# Reading an antibody interface on a TusA family sulfurtransferase

The binder covers a largely helical surface of a TusA family sulfurtransferase from Sphingomonadales. A short loop and several leucines offer nonpolar patches, surrounded by arginines and acidic side chains. The binder is an antibody Fv with a heavy chain (HC) and a light chain (LC), each numbered sequentially. All structures and binding outcomes here are computed predictions, not measurements.

Target: MPCQAINIDARGLRCPLPALRLARAVRENGPGTYSLAADDPAATLDIPALCAERGWHLTAAGEGVFHVTVPLSPNSPSA

Starting binder: VH: EVQLVESGGGLIQPGGSLRLSCVVSGFTISSYVMSWIRQAPGKGLEWVSVITRTGSTNYADSVKGRFTISRDSSQNTLYLQMNSLRAEDTAVYYCARLRDGFDAWGQGTLVTVSS VL: DIQMTQSPSPLSASVGDRVTITCQASQDVSDEVNWYQQKPGKAPKLLIHDASYLQAGVPSRFSGSGSGTDFTFTISSLQPEDIATYYCQQIGYLPFTFGGGTKVEIK

The two are predicted to dock like this:
Amino acid sequence: MPCQAINIDARGLRCPLPALRLARAVRENGPGTYSLAADDPAATLDIPALCAERGWHLTAAGEGVFHVTVPLSPNSPSA
Amino acid sequence: EVQLVESGGGLIQPGGSLRLSCVVSGFTISSYVMSWIRQAPGKGLEWVSVITRTGSTNYADSVKGRFTISRDSSQNTLYLQMNSLRAEDTAVYYCARLRDGFDAWGQGTLVTVSS
Amino acid sequence: DIQMTQSPSPLSASVGDRVTITCQASQDVSDEVNWYQQKPGKAPKLLIHDASYLQAGVPSRFSGSGSGTDFTFTISSLQPEDIATYYCQQIGYLPFTFGGGTKVEIK
């Protein structure tokens, strides 16, 4: 069973930094659930775009928090 | 095959303006974070500017207010508008794609600012 | 701004030598350090991202390590084609900053 989401605190960072922090965390930790805190208004567009490009599922977003699920398969994003 | 090709460099007097272009192929420019990085002759690398996937921009303090990064997704082209040029802006200017690091670079275009 | 202090510069070594280049950040940048190779007249080439991750197609003699403020780049057995200038770069904070470079030469 999944034990915990990996928390990434990118508050105070301007884009593209929140997206870079998420991408690094995923590379280091692999498939699983991530919670990213980011308060640059541009992150509301940049994080969904990264997730779409990489095939990661943005499962919730609001009030500067992004919940992302990275699947086991590295192949195509969902249609 | 990923390819980035810069153009628009040249000799200009201080106070002048130039626009650099970077035409990319092998990927869609708006799907990646793109940047300009420069290198003065015989010197090291200096980051200049970044544009995010959604069009937000950031700049090095040395160029803020004088340089503008932009792109045209329909032409798959990145731009750098350089105004109020100074001698210290003399450099080879590289266009680069940022993923986990700057993993794709053009060959650069030389800008010389001299009286 | 985060300063990246790179040493040694320059560096002379023989073919087959182990080459070590260090980079010190003025603040903690976690793993957010990349290493680039630049040959004369050419654009830089990314070798290592996030301190230790080798780019696809880069020979395994190249490696990197470190976290926080102290980072090391190593060529385990120097080859003639490795003559180049090497740069570290932090991308943990804006502005992104590079080290001053280490020119590696063959004795």

Residues marked HC or LC belong to the binder, and all others to the target. Each design mutates the baseline, the best binder so far.

## 1. HC R53T + LC G92K

What would you expect from applying HC R53T + LC G92K to the starting binder?

Result: Expect roughly unchanged binding, so the baseline stays.

In CDR-H2, HC Thr53 gives up the arginine's salt bridges to Asp46 and Glu53, while HC Thr52 and HC Thr54 gain hydrogen bonds to Asp46. In CDR-L3, LC Lys92 keeps the backbone hydrogen bond to Arg21 and adds packing. Gains and losses may cancel.

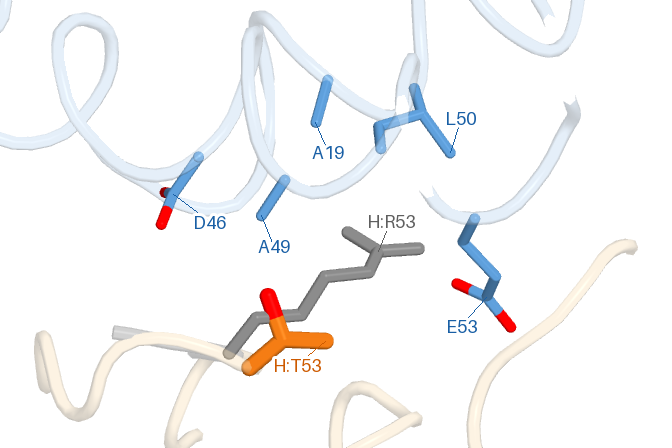
HC R53T near Asp46, Ala49 and Glu53, with the old side chain gray, the new one orange and target residues blue. In every panel, a dashed line is a polar contact in that particular model; the text counts only contacts that most of the models share.

## 2. LC E32Q + LC L94P

Could LC E32Q + LC L94P boost affinity?

Result: No, predicted binding falls sharply, and the baseline stays.

No reliable pose emerges, so only the old contacts offer clues. LC Glu32, in CDR-L1, forms salt bridges with Arg21 and Arg24, and LC Leu94 rests against Arg14 and Leu17. Glutamine removes the charge, while proline shortens the side chain and constrains CDR-L3. Either could matter.

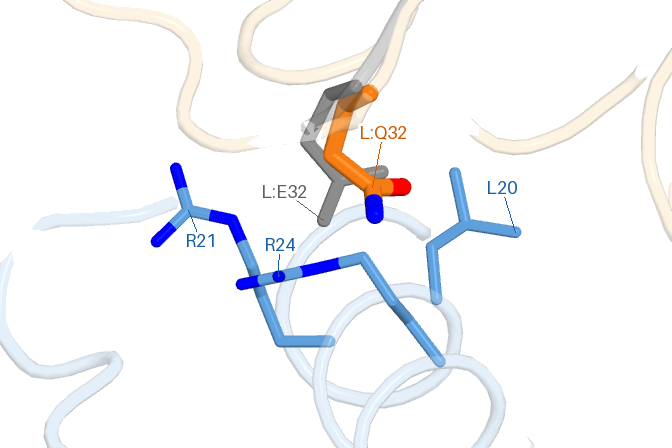
LC E32Q laid onto the baseline pose, near Arg21 and Arg24.

## 3. HC T52Y + HC T54D

If HC T52Y + HC T54D were made, would binding suffer?

Result: Yes, it is predicted to suffer badly, and both mutations are dropped.

The complex cannot be modelled with confidence. In the baseline, HC Thr52 nestles against Cys15 and Pro16, and HC Thr54 against Leu45. Tyrosine may be too bulky, and aspartate may be repelled by nearby Asp46.

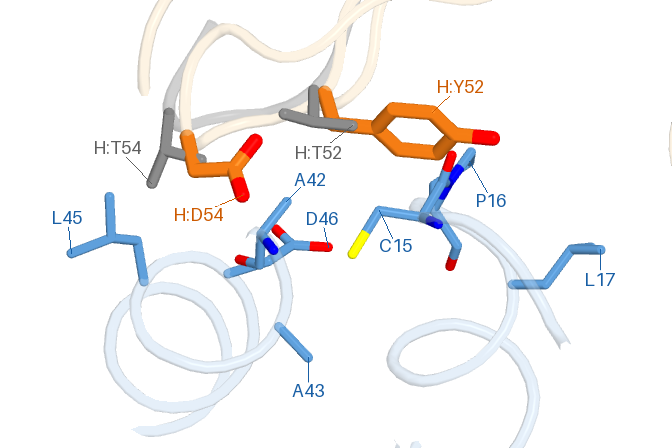
HC T52Y + HC T54D laid onto the baseline pose, near Cys15, Pro16, Leu45 and Asp46.

## 4. HC T52R + HC L98R

Compare HC T52R + HC L98R with the baseline: which binds more tightly?

Result: The baseline does, by a wide predicted margin.

Again the pose is uncertain. Long, charged arginines replace HC Thr52 beside Pro16 and CDR-H3's HC Leu98 against Leu20. Both contacts are largely nonpolar, so burying charge there is plausibly costly.

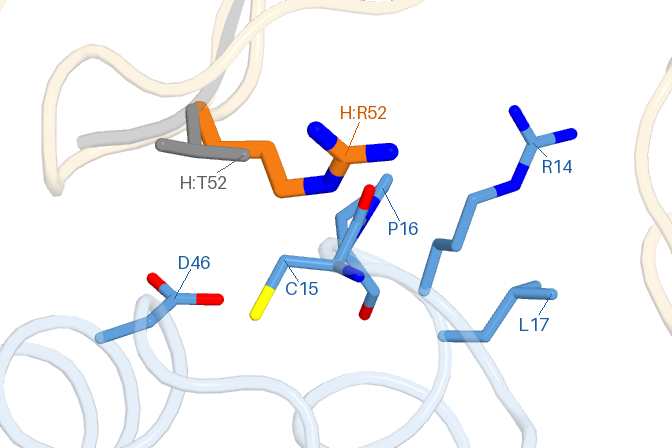
HC T52R laid onto the baseline pose, near Cys15, Pro16 and Asp46.

## 5. HC R99E + LC S30L

Does HC R99E + LC S30L tend to improve or spoil binding?

Result: It greatly improves predicted binding and becomes the baseline.

HC Arg99 in CDR-H3 sits close to the like-charged Arg54, and glutamate turns that repulsion into a salt bridge. LC Leu30 loses the serine's hydrogen bond to Arg24 and only grazes Arg21. HC Thr52 and HC Thr54 also gain hydrogen bonds to Asp46. Charge reversal is the likeliest explanation, though it is not tested alone.

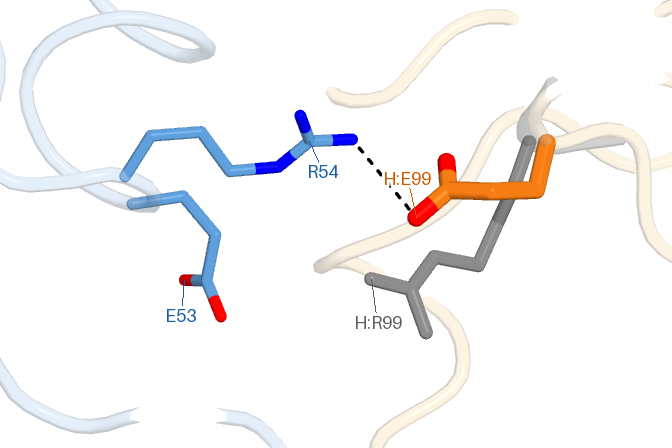
HC R99E beside Glu53 and Arg54.

## 6. HC D100P + LC Y93G

Would the HC D100P + LC Y93G design lose its grip?

Result: No, its modelled grip tightens, and both mutations carry forward.

HC Pro100 still lies against Arg27 but cannot form the aspartate's salt bridge, so HC Glu99 takes over that pairing. LC Gly93 gives up the tyrosine's contact with Leu13, and LC Gly92 loses its hydrogen bond to Arg21. These contacts do not readily explain the gain, although proline may steady CDR-H3.

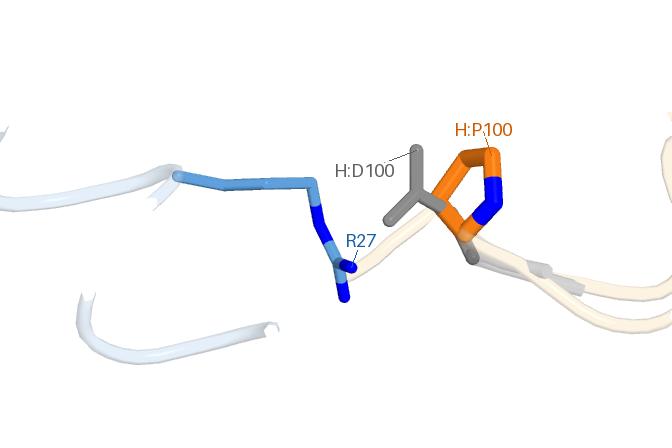
HC D100P beside Arg27.

## 7. HC T52V + HC S56V

What would you expect from HC T52V + HC S56V?

Result: Expect much weaker binding, so the baseline stays.

Valine is about threonine's size, and HC Val52 still meets Cys15 and Pro16. Lacking a hydroxyl, however, it loses the hydrogen bond to Asp46. HC Val56 only brushes Ala42, as the serine does. Depriving Asp46 of a polar partner is a plausible cause.

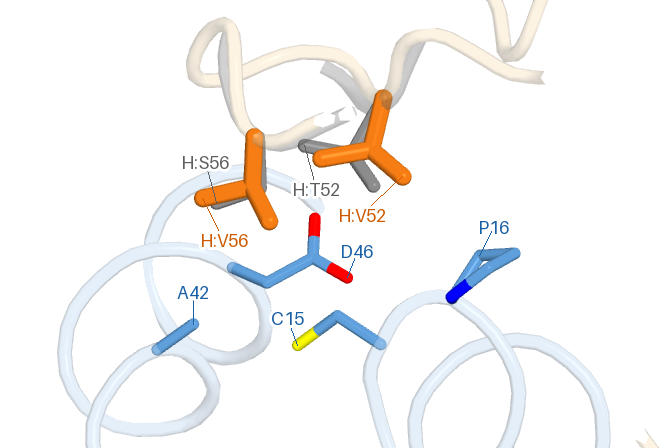
HC T52V + HC S56V near Cys15, Pro16, Ala42 and Asp46.

## 8. HC V50N + LC Y53N

Could HC V50N + LC Y53N strengthen binding?

Result: No, it likely weakens binding, and neither mutation is kept.

HC Val50 in CDR-H2 rests on Pro16, which the polar asparagine hardly reaches. In CDR-L2, LC Asn53 loses the tyrosine's contact with Glu28. Two new contacts with Arg21 apparently fail to make up for the lost packing.

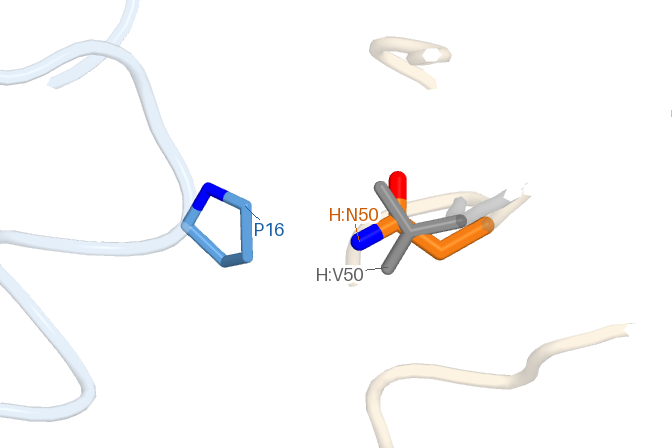
HC V50N beside Pro16.

## 9. LC E32Y + LC G92S

If LC E32Y + LC G92S were made, would binding suffer?

Result: No, predicted binding improves, making this the baseline.

LC Tyr32 trades two salt bridges for packing along Arg21 and Arg24, a natural role for an aromatic ring. LC Ser92 hydrogen-bonds to Arg21 through both backbone and side chain, where glycine makes only glancing contact. LC Asp50 picks up a salt bridge to Arg24, and LC Tyr53 a hydrogen bond to Glu28. Both arginines thus keep polar partners, which may explain why the glutamate is dispensable.

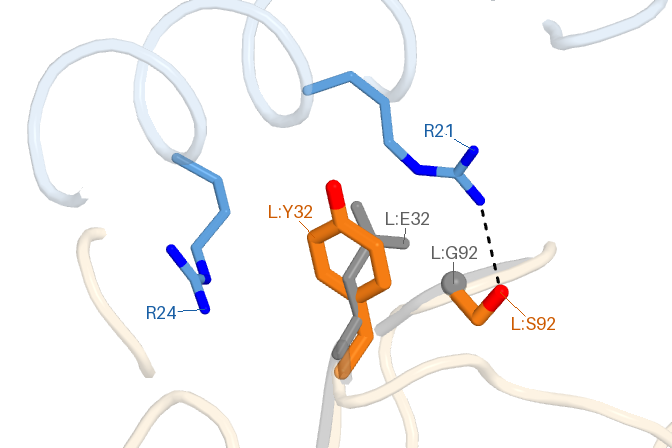
LC E32Y + LC G92S beside Arg21 and Arg24.

## 10. HC S56M + LC Y53N

Which binds more tightly, HC S56M + LC Y53N or the baseline?

Result: The baseline is predicted to, and it stays.

HC Met56 contacts Ala42 instead of the serine's partner, Cys15, while LC Asn53 loses the hydrogen bond to Glu28. Both designs containing LC Y53N fare worse, but each has a second mutation that could be responsible.

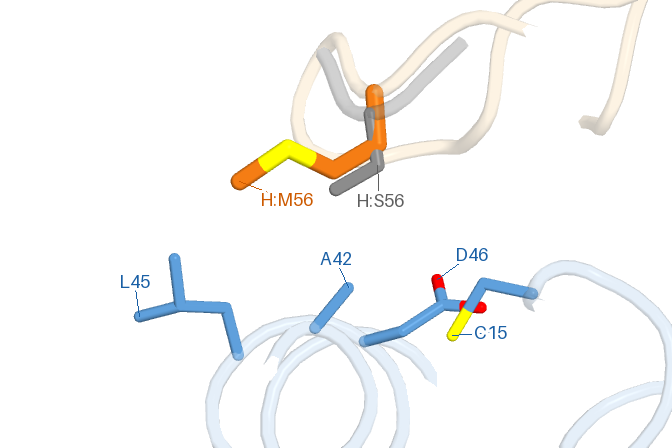
HC S56M near Cys15, Ala42 and Asp46.

## 11. HC V33I + HC S56N

Does HC V33I + HC S56N help or harm binding?

Result: It helps in the prediction, and both mutations join the baseline.

In CDR-H1, the longer HC Ile33 keeps Pro16 and also reaches Leu20. HC Asn56 shifts from Cys15 to Ala42 and hydrogen-bonds to Asp46, which neither valine nor methionine can do with its side chain. Fuller packing and the extra bond may both contribute.

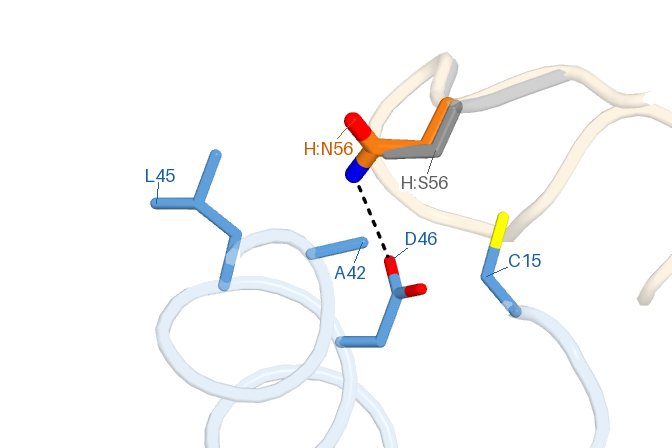
HC S56N near Cys15, Ala42 and Asp46.

## 12. HC T54A

Would HC T54A loosen the binder's grip?

Result: No, the computed grip tightens, and the mutation is kept.

This single mutation earns the credit itself. HC Ala54 loses the threonine's hydrogen bond to Asp46 but fits against both Leu45 and Asp46. HC Asn56 now also packs against Asp46 and hydrogen-bonds to the Ala42 backbone. The smaller side chain seems to let its neighbor settle in.

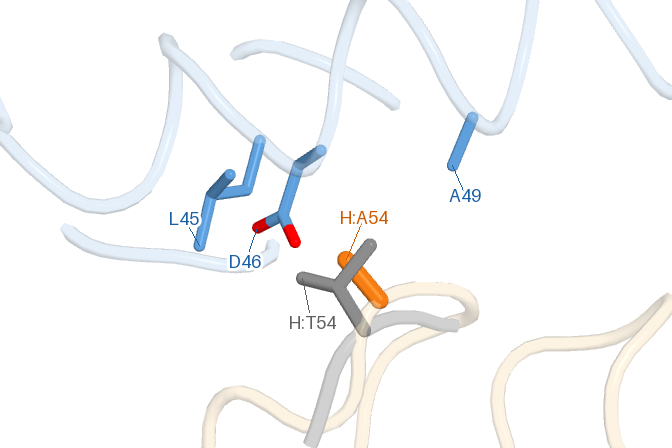
HC T54A beside Leu45 and Asp46.

## 13. LC Y32N + LC Y53K

What would you expect from LC Y32N + LC Y53K?

Result: Expect about the same binding, so the baseline stays.

LC Asn32 keeps only slight contact with Arg21 and Arg24, and LC Lys53 loses the hydrogen bond to Glu28 without forming a salt bridge. The contacts do not explain why this costs so little, but neither tyrosine appears essential here.

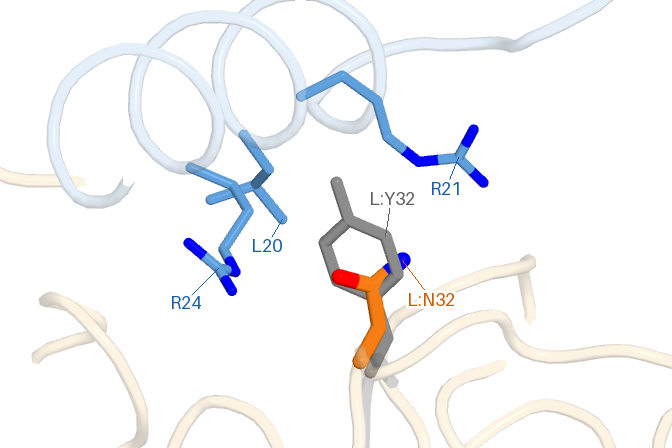
LC Y32N near Arg21 and Arg24.

## 14. HC S31D + LC Y32I

Could HC S31D + LC Y32I boost affinity?

Result: No, binding likely stays level, and the baseline is unchanged.

HC Asp31 in CDR-H1 still touches Glu53 but loses the serine's hydrogen bond. LC Ile32 lies along Arg21 and Arg24 as tyrosine does. HC Arg53 gains a salt bridge to Glu53, while LC Asp50 loses one to Arg24, perhaps an even trade.

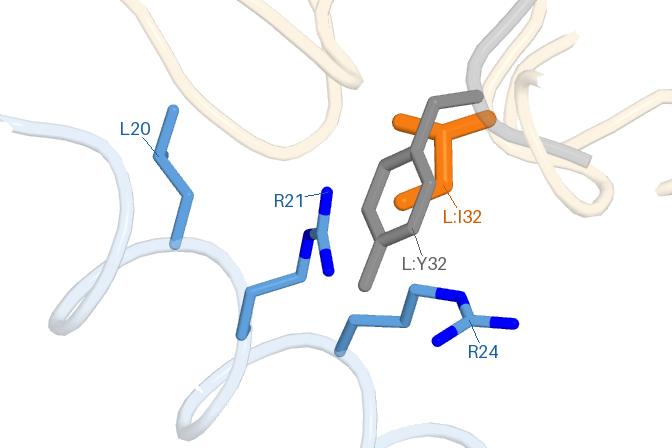
LC Y32I beside Arg21 and Arg24.

## 15. HC T57A + LC S92P

If HC T57A + LC S92P were made, would binding suffer?

Result: Yes, predicted binding drops steeply, and both mutations are discarded.

HC position 57 only skims Cys15 with either side chain. LC Pro92, however, loses both hydrogen bonds to Arg21. Since glycine, lysine and serine all appear tolerated here, proline's constraint on the CDR-L3 backbone is the main suspect.

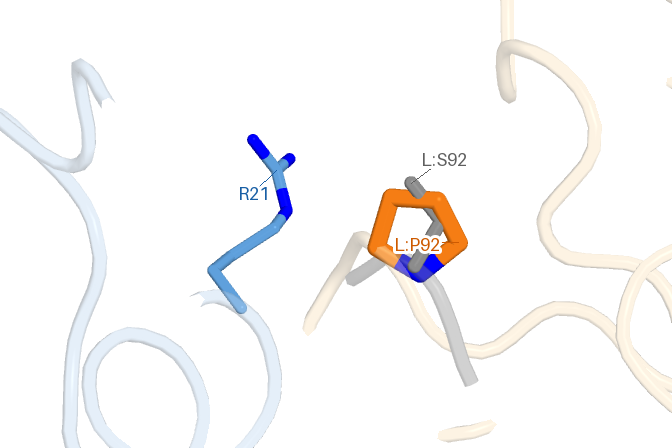
LC S92P beside Arg21.

## 16. HC R53K + LC Y53F

Compare HC R53K + LC Y53F with the baseline: which binds more tightly?

Result: Neither; they look equivalent in the prediction, so the baseline stays.

HC Lys53 keeps the arginine's packing against Ala49 and Leu50 and adds Glu53, but remains near the like-charged Arg54. LC Phe53 lacks the hydroxyl that bonds to Glu28, again suggesting that this bond matters little.

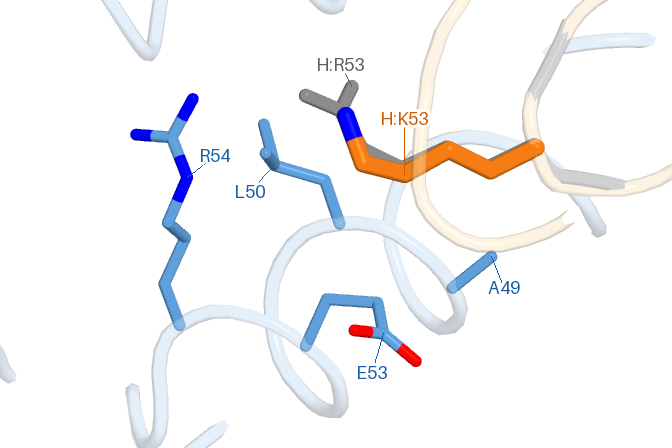
HC R53K near Ala49, Leu50, Glu53 and Arg54.

## The best design

Design 12 is the best overall, with a confidently modelled interface and far stronger predicted binding than the start. It carries HC V33I + HC T54A + HC S56N + HC R99E + HC D100P + LC S30L + LC E32Y + LC G92S + LC Y93G.

Final binder: VH: EVQLVESGGGLIQPGGSLRLSCVVSGFTISSYIMSWIRQAPGKGLEWVSVITRAGNTNYADSVKGRFTISRDSSQNTLYLQMNSLRAEDTAVYYCARLEPGFDAWGQGTLVTVSS VL: DIQMTQSPSPLSASVGDRVTITCQASQDVLDYVNWYQQKPGKAPKLLIHDASYLQAGVPSRFSGSGSGTDFTFTISSLQPEDIATYYCQQISGLPFTFGGGTKVEIK

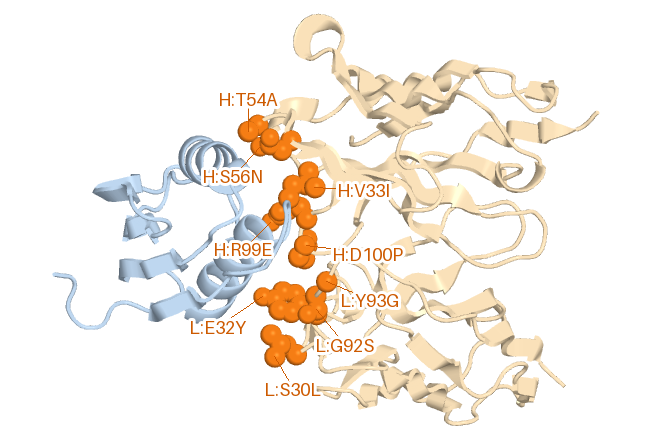
The whole final complex, with the target pale blue, the binder pale orange and side chains that differ from the start as orange spheres.

## What this target wants

The predictions favor nonpolar cover for Pro16, Leu17 and Leu20, supplied by HC Ile33, HC Val50, HC Leu98, LC Leu94 and LC Phe96. Around Asp46 they favor compact, neutral hydrogen-bonding residues, HC Thr52 and HC Asn56, with a small alanine at HC 54.

The arginines suit acidic or polar partners: HC Glu99 for Arg54, LC Asp31 for Arg24, LC Asp50 for Arg24 and Arg27, and LC Ser92 for Arg21. LC 32 and HC 53 accept several side chains, and LC 53 accepts tyrosine, phenylalanine or lysine, though perhaps not asparagine.

The predictions argue against replacing HC Thr52, adding charge at HC 54 or HC 98, keeping a positive charge at HC 99, making HC 50 polar or HC 56 nonpolar, and placing proline at LC 92 or LC 94. These warnings all come from paired mutations, so the share belonging to each remains an inference.